An arginine on a short helix, followed by an isoleucine and a phenylalanine, marks this site on large ribosomal subunit protein uL23 from the Microgenomates group. Loops on either side complete the surface. The binder is a nanobody, numbered sequentially along its chain instead of by an antibody scheme.

Target sequence: MNQLINLKPIISEKSLARVESFNEYTFQVAPRATKTQIKLALERIFGFKAVSVRTKAERAKTKRAGKARRAVKKADKKQAIVRLDKKDKISLFEIKENKGNKKS

Starting nanobody: QVQLQESGGGLVQPGGSLRLSCAASGSISSFIGTGWYRQPPGKQREWVATIALGDRLSYADSVKGRFAISRDNAKNTVYLQMNDLKPEDTAVYYCNAYHNYRNSWGQGTQVTVSS

Modelled complex:
Amino acid sequence: MNQLINLKPIISEKSLARVESFNEYTFQVAPRATKTQIKLALERIFGFKAVSVRTKAERAKTKRAGKARRAVKKADKKQAIVRLDKKDKISLFEIKENKGNKKS
Amino acid sequence: QVQLQESGGGLVQPGGSLRLSCAASGSISSFIGTGWYRQPPGKQREWVATIALGDRLSYADSVKGRFAISRDNAKNTVYLQMNDLKPEDTAVYYCNAYHNYRNSWGQGTQVTVSS
């Protein structure tokens, strides 16, 4: 059985436009996540079956602030773009702002 | 991390019923999904059922019609009602929660279905 991966919603103007235009939902996933793992996680975590899944690599940012520090490549990230049947909507993508976690 | 504690497992005869409970340390109304997995003897852990946001229910084909997942937000508890139990339902049952974009797991509760 494939390991259950994490799906972190990416909510931005671009990802919301994909929801509106194509009923596509964008998630950050581990760079090693496969399309099969993404499909399974979507169903077993969010309760939706994907019609299709595509992925794209997200380039890790590399910072070199002076020569004294070793250049440390942050782990690459991967985006998963999942399309759902027209009747299915993931409510997390309908909101305006995230629940704030600002604390005094 | 969410703390999860399963209970309600035991020995039951084929055709019998059990209800599993999973108590969570956080507010389950904020969880994206909660569910049950099981690990039969000598096999990999397999998915059983999920209750997700909006009370979306999903079940593995092997348990449809026999098992029912539900939750009580006031008690921060997720339940798995297991009816018409069969020997192949014998496994350690684990509660799972997806919160803060991470999966959390309980310790498991043993269910044994045997004559």
């Amino acid at each position: 059985m494939n390991q259950l991966i994490n799906l972190k919603p990416i909510i931005s103007e671009k990802s919301l436009a994909r929801v509106e235009s194509f009923n596509e939902y964008t998630f950050q996933v581990a760079p090693r996540a496969t399309k099969t793992q993404i499909k399974l996680a979507l169903e077993r975590i969010f309760g939706f079956k994907a019609v299709s899944v595509r992925t794209k690599a997200e380039r890790a940012k590399t910072k070199r602030a002076g020569k004294a520090r070793r250049a440390v490549k942050k782990a690459d990230k991967k985006q998963a773009i999942v399309r759902l049947d027209k009747k299915d909507k993931i409510s997390l993508f309908e909101i305006k702002e995230n629940k704030g976690n600002k604390k005094s | 991390q969410v703390q999860l504690q399963e209970s309600g497992g035991g020995l039951v005869q084929p055709g019998g019923s059990l209800r599993l409970s999973c108590a969570a340390s956080g507010s389950i109304s904020s969880f994206i999904g909660t569910g049950w997995y099981r690990q039969p003897p000598g096999k990999q852990r397999e998915w059983v059922a999920t209750i997700a946001l909006g009370d979306r229910l999903s079940y593995a084909d092997s348990v449809k019609g026999r098992f029912a997942i539900s939750r009580d937000n006031a008690k921060n508890t997720v339940y798995l009602q297991m009816n018409d139990l069969k020997p192949e339902d014998t496994a350690v049952y684990y509660c799972n929660a997806y919160h803060n974009y991470r999966n959390s797991w309980g310790q498991g509760t043993q269910v044994t279905v045997s004559s």

However believable they seem, all structures and binding effects here are computed, not measured.

At the start, the binder's Trp47 and Thr50 meet target Arg44, its Ile32 and Ala52 lie against target Phe46, and its CDR3 loop runs along the target's N-terminal stretch. Each step mutates the template, meaning the best design so far, and is compared with it.

## Step 1: Position 56

What does Arg56His do in the binder's CDR2?

Result: The variant ranks worse. Histidine rests against target Phe48 as arginine does, but is shorter and mostly uncharged, so reach or charge may matter here. Elsewhere, binder Tyr98 loses touch with target Phe46. The template stays.

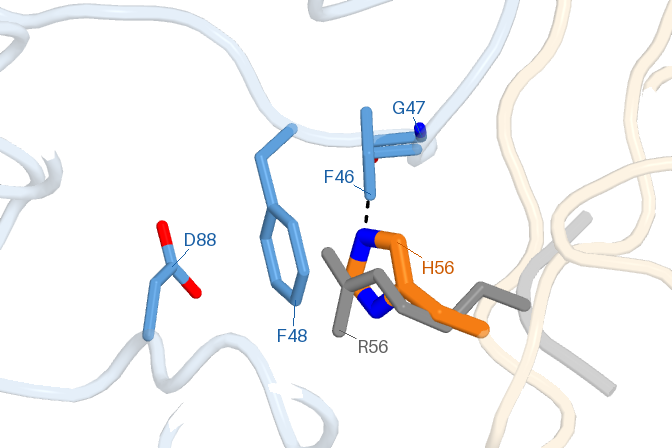
Arg56His near target Phe48 and Asp88, with the old side chain gray, the new one orange and target residues blue. Only one of the repeated predictions is pictured each time, with dashes for its possible hydrogen bonds; the text follows the consensus of the predictions, so the two can differ.

## Step 2: Position 98

How does Tyr98Gln, in CDR3, affect the complex?

Result: A large loss is predicted. Tyrosine contacts target Asn6, Ile45 and Phe46 and hydrogen bonds to the backbone of Leu7. Glutamine can form hydrogen bonds but lacks the broad ring, and the variant cannot be placed reliably on the target.

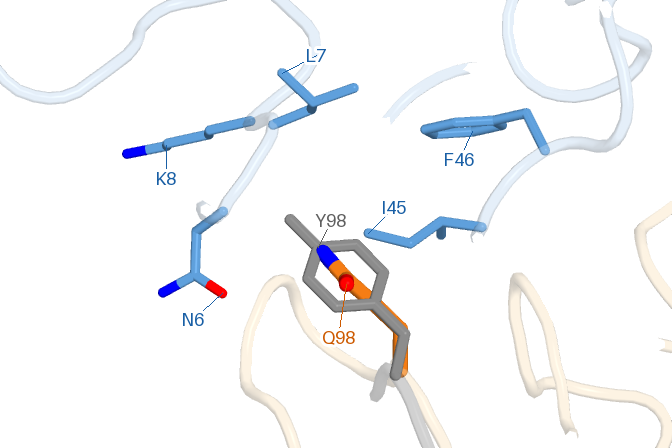
Tyr98Gln among target Asn6, Leu7, Ile45 and Phe46.

## Step 3: Position 58

What follows from Ser58Ala in CDR2?

Result: Predicted binding is improved, and this design becomes the template. Both residues only graze target Glu43 and Gly47, and binder Tyr98 loses its contact with target Phe46, so the contacts do not explain the gain.

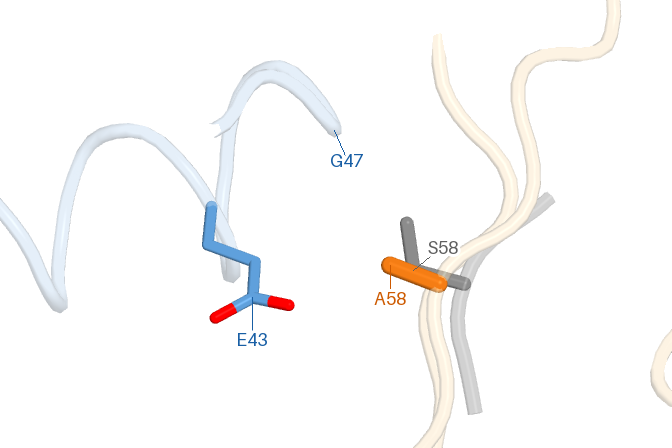
Ser58Ala beside target Glu43 and Gly47.

## Step 4: Position 98

How does the binder respond to Tyr98Ala?

Result: The mutation is predicted to destabilize the complex severely, and no dependable pose emerges. A methyl group probably cannot replace the ring lying against target Asn6 and Ile45, and it has no hydroxyl to offer the Leu7 backbone.

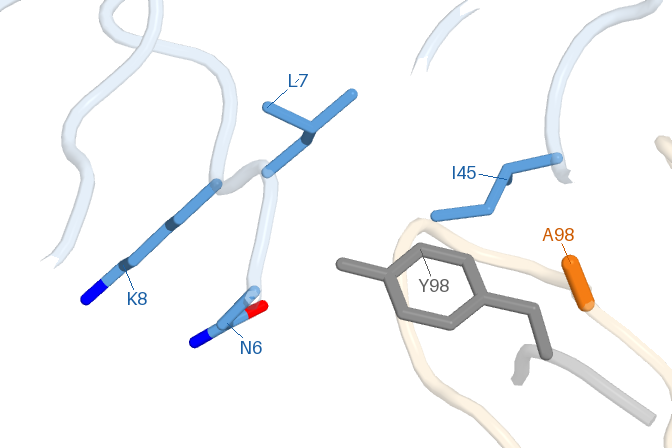
Tyr98Ala with target Asn6, Leu7 and Ile45.

## Step 5: Position 98

What about Tyr98Leu, which puts a larger hydrophobic group there?

Result: This variant ranks far worse, with its placement uncertain. Hydrophobic bulk alone seems unable to reproduce tyrosine's flat fit against target Asn6 and Ile45 and its hydrogen bond to Leu7.

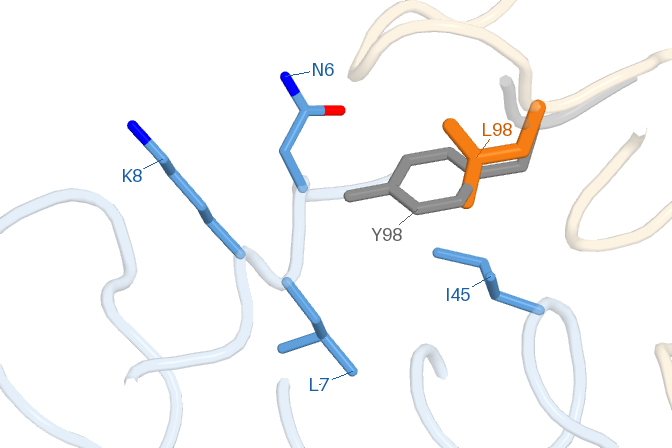
Tyr98Leu laid onto the template's pose, near target Asn6, Leu7 and Ile45.

## Step 6: Position 101

What happens with Tyr101Ser, further along CDR3?

Result: Predicted binding is reduced. Tyrosine lies against target Lys8 and Pro9. Serine makes a backbone hydrogen bond to target Asn6 but gives up both contacts, which suggests that covering this patch is valuable.

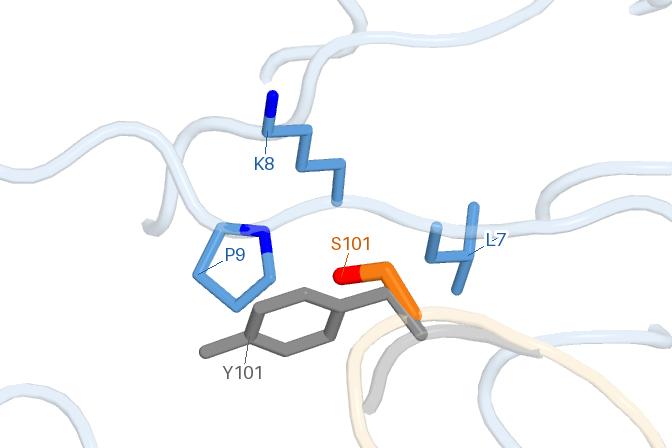
Tyr101Ser beside target Lys8 and Pro9.

## Step 7: Positions 50 and 98

How do Thr50Val in CDR2 and Tyr98Ile fare together?

Result: The pair is predicted to be strongly deleterious, and the binder finds no convincing pose. Thr50 touches target Arg44 and hydrogen bonds to its backbone, whereas valine has a similar shape without the hydroxyl. Isoleucine removes the ring and hydroxyl at 98. Neither mutation is isolated, though earlier steps suggest that losing Tyr98 could suffice.

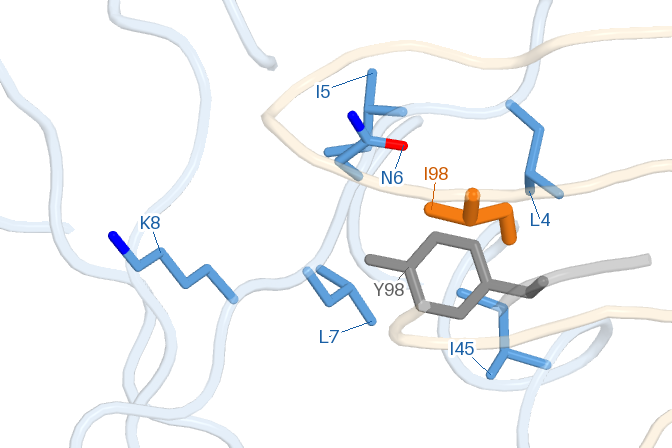
Tyr98Ile, one of the two mutations, near target Asn6, Leu7 and Ile45.

## Step 8: Position 56

What is the effect of Arg56Leu?

Result: A large predicted loss follows. In the current template, arginine touches target Phe48, hydrogen bonds to the Gly47 backbone and forms a salt bridge with Asp88. Leucine's side chain can make neither polar interaction, which may be why the complex cannot be modelled with confidence.

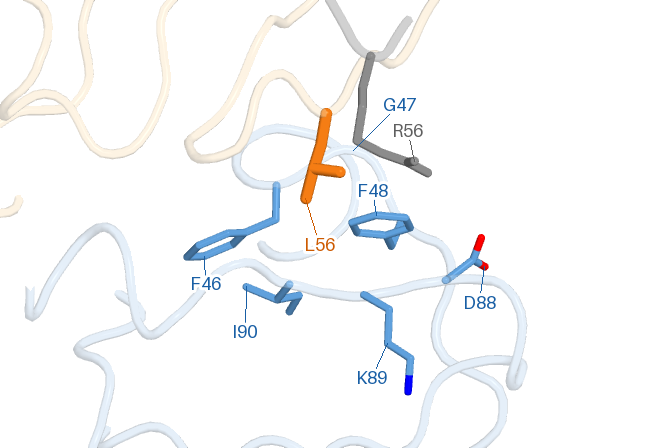
Arg56Leu near target Gly47, Phe48 and Asp88.

## Step 9: Position 101

What changes with Tyr101Phe?

Result: Predicted binding is essentially unchanged, so tyrosine stays. Phenylalanine covers target Lys8 and Pro9 just as tyrosine does, and binder Gln44 gains a hydrogen bond to the backbone of target Met1. Taken with the serine variant, this suggests that the ring matters and the hydroxyl is dispensable.

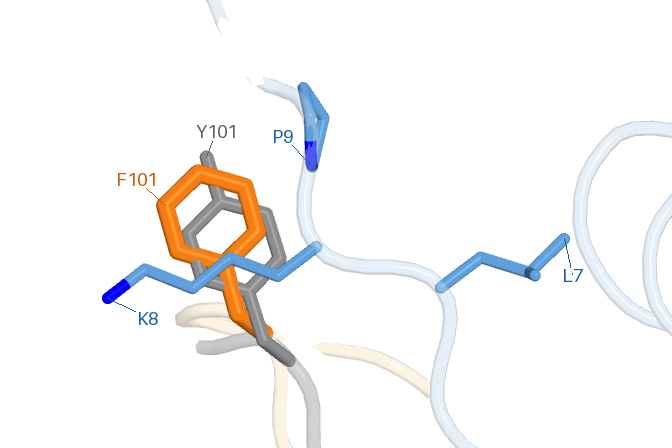
Tyr101Phe beside target Lys8 and Pro9.

## Step 10: Positions 53 and 98

What comes of combining Leu53Thr in CDR2 with Tyr98Ile?

Result: The design ranks far worse and has no trustworthy pose. Leu53 makes a hydrophobic contact with target Leu92, and threonine is smaller and more polar. Since tyrosine's contacts with target Asn6, Leu7 and Ile45 are also at stake, the effect at 53 cannot be separated out.

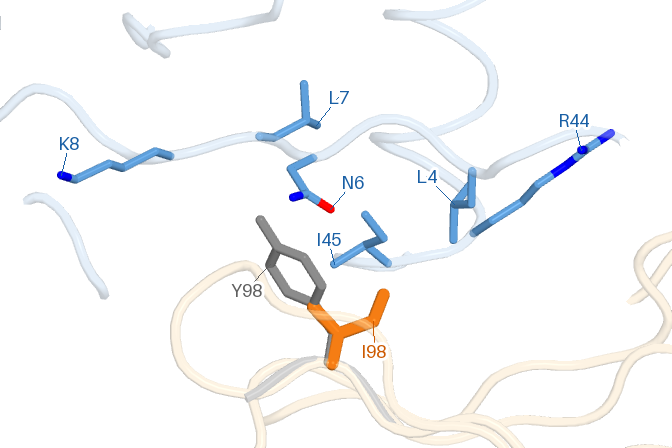
Tyr98Ile, one of the pair, laid onto the template's pose near target Asn6, Leu7 and Ile45.

## Step 11: Position 103

How does Asn103Asp, in CDR3, alter the interface?

Result: The mutation is predicted to stabilize the complex, giving a new template. Asparagine's hydrogen bond to target Asn6 gives way to a salt bridge between aspartate and target Arg44. Binder Tyr37 now also touches that arginine and hydrogen bonds to it, and binder Ala58 settles against target Gly47. Engaging the arginine more fully plausibly accounts for the gain.

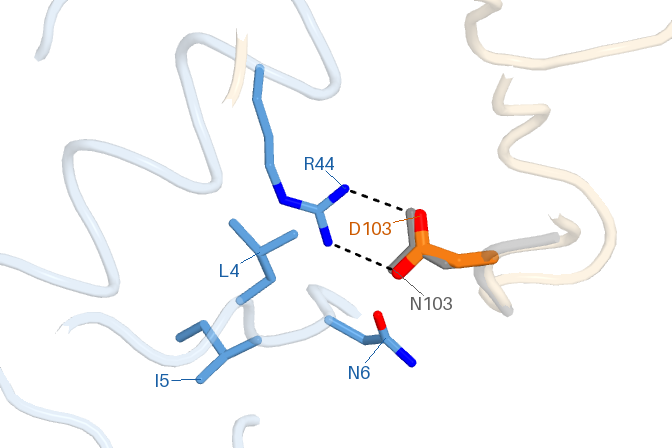
Asn103Asp with target Asn6 and Arg44.

## Step 12: Position 102

What does the charge reversal Arg102Glu do next door?

Result: It is predicted to be neutral and is not kept. Either side chain only brushes target Asn6, so charge at this position appears to have little to act on.

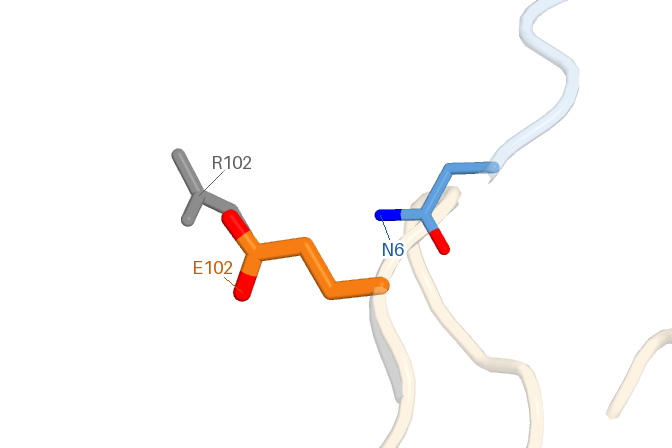
Arg102Glu near target Asn6.

## Step 13: Positions 100 and 102

How does the binder fare with both Asn100Asp and Arg102Glu?

Result: Predicted binding is greatly reduced. Position 100 has no lasting target contact before or after, and 102 loses its faint one with Asn6. The pose shifts, and binder Tyr37 parts from target Leu4 and Arg44. Because Arg102Glu alone is neutral, the cause is likely Asn100Asp or the combination, perhaps through repulsion among acids clustered with binder Asp103.

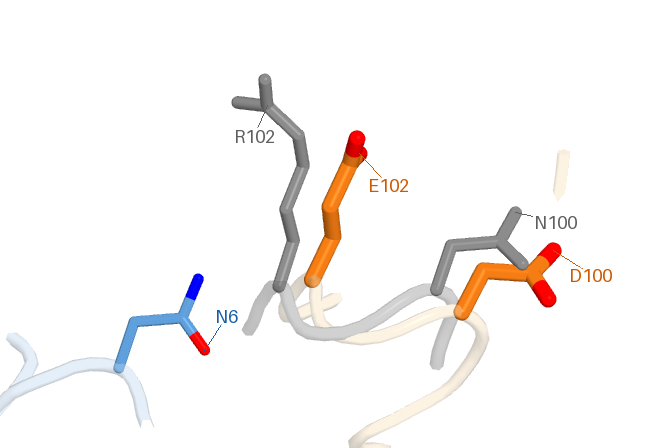
Asn100Asp and Arg102Glu with target Asn6.

## Step 14: Position 56

What happens when Arg56Tyr introduces a polar aromatic ring?

Result: The variant ranks far worse, with no reliable placement. Arginine lies against target Gly47 and Phe48, bonds to the Gly47 backbone and pairs with Asp88. Tyrosine can donate a hydrogen bond, but probably misses the positive charge and flexible reach.

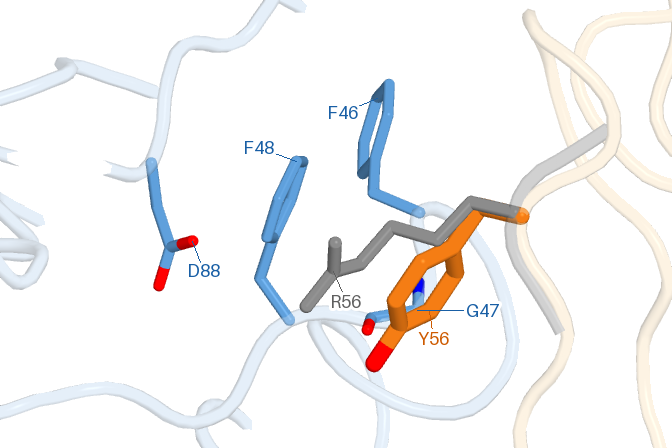
Arg56Tyr laid onto the template's pose, near target Gly47, Phe48 and Asp88.

## Step 15: Position 103

What is the effect of Asp103Tyr?

Result: Neither a gain nor a loss is predicted, and aspartate stays. The salt bridge to target Arg44 goes, as do binder Tyr37's contacts with that residue. In exchange, the new ring meets target Leu4, Ile5, Asn6 and Ile45, with a hydrogen bond to the Ile5 backbone. Binder Ile32 reaches target Ile45, binder Gln44 bonds to the target's Met1 backbone, and binder Lys64 leaves the like-charged target Lys49. These changes seem to balance out.

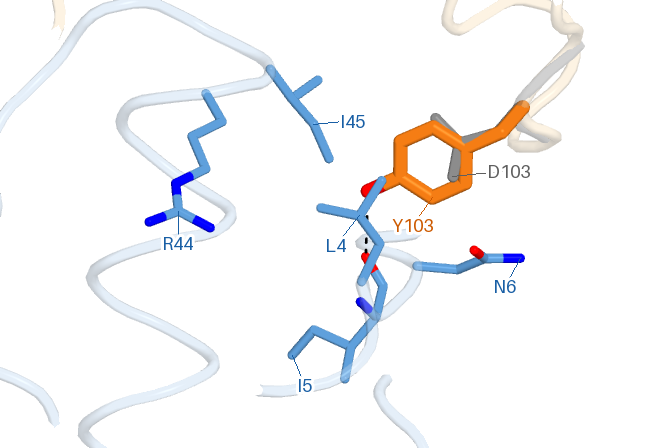
Asp103Tyr among target Leu4, Ile5, Asn6, Arg44 and Ile45.

## Step 16: Position 56

How does the larger ring of Arg56Trp fare?

Result: It is predicted to be highly deleterious, leaving the pose unresolved. Tryptophan offers ample surface for target Phe48 but no charge for Asp88, and its rigid ring may not reproduce arginine's bond to the Gly47 backbone.

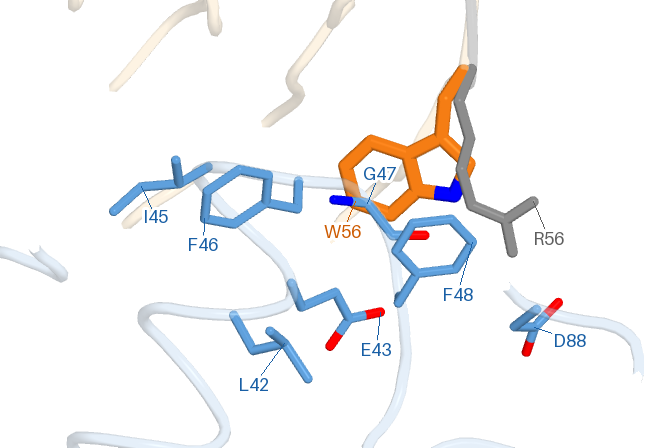
Arg56Trp laid onto the template's pose, near target Gly47, Phe48 and Asp88.

## Step 17: Positions 33 and 99

What do Gly33Ser in CDR1 and His99Tyr in CDR3 do together?

Result: The pair is predicted to be beneficial and is kept. Where glycine scarcely reaches target Ile45, serine rests against it and hydrogen bonds to its backbone. Binder Leu53 also gains contact with target Phe46. Neither residue at 99 touches the target consistently. The contacts point toward serine, but neither mutation is tried alone, so the credit belongs to the pair.

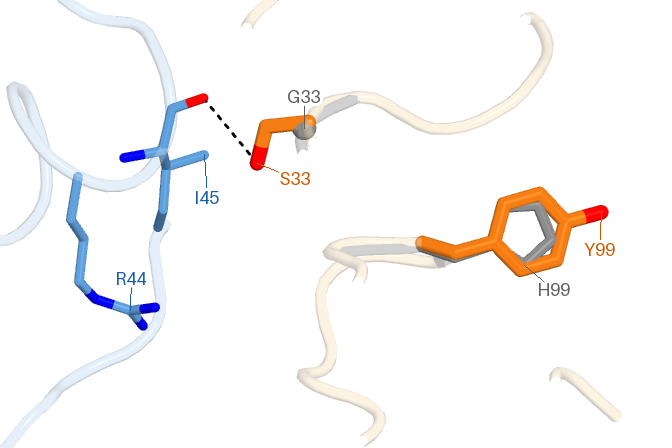
Gly33Ser and His99Tyr with target Arg44 and Ile45.

## What this target wants

The best design carries Gly33Ser, Ser58Ala, His99Tyr and Asn103Asp. It ranks far better than the start, and its interface is predicted with confidence.

Final nanobody: QVQLQESGGGLVQPGGSLRLSCAASGSISSFISTGWYRQPPGKQREWVATIALGDRLAYADSVKGRFAISRDNAKNTVYLQMNDLKPEDTAVYYCNAYYNYRDSWGQGTQVTVSS

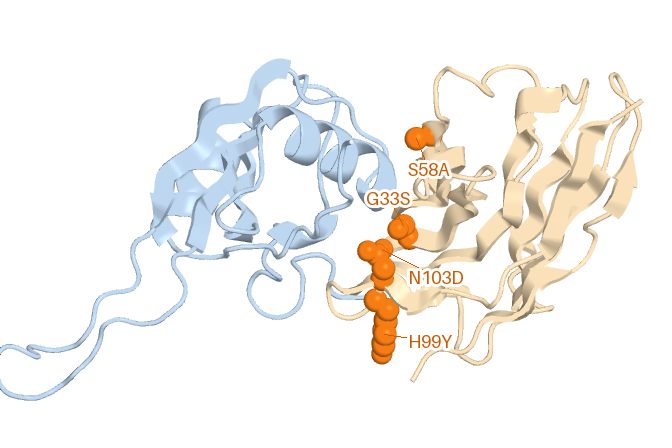
The final complex, with the target pale blue, the binder pale orange and side chains that differ from the start as orange spheres.

The predictions favor keeping two binder residues above all. Tyr98 lays a ring against target Asn6 and Ile45 while bonding to the Leu7 backbone. Arg56 supplies a long, positive side chain for target Gly47, Phe48 and Asp88. Every replacement tried at either position ranks worse. Position 101 prefers an aromatic ring over target Lys8 and Pro9, with or without a hydroxyl.

Around target Arg44, the modelled interface uses binder Tyr37, Trp47, Thr50 and Asp103, although tyrosine at 103 does about as well through different contacts. Binder Ile32, Ala52 and Leu53 give target Phe46 hydrophobic cover, but their individual worth is untested. Alanine is favored over serine at 58, as is a small hydrogen-bonding serine at 33, beside target Ile45, when paired with Tyr99.

The predictions argue against removing the ring at 98 or 101, exchanging Arg56 for an aliphatic or aromatic residue, and adding acids at both 100 and 102 alongside Asp103.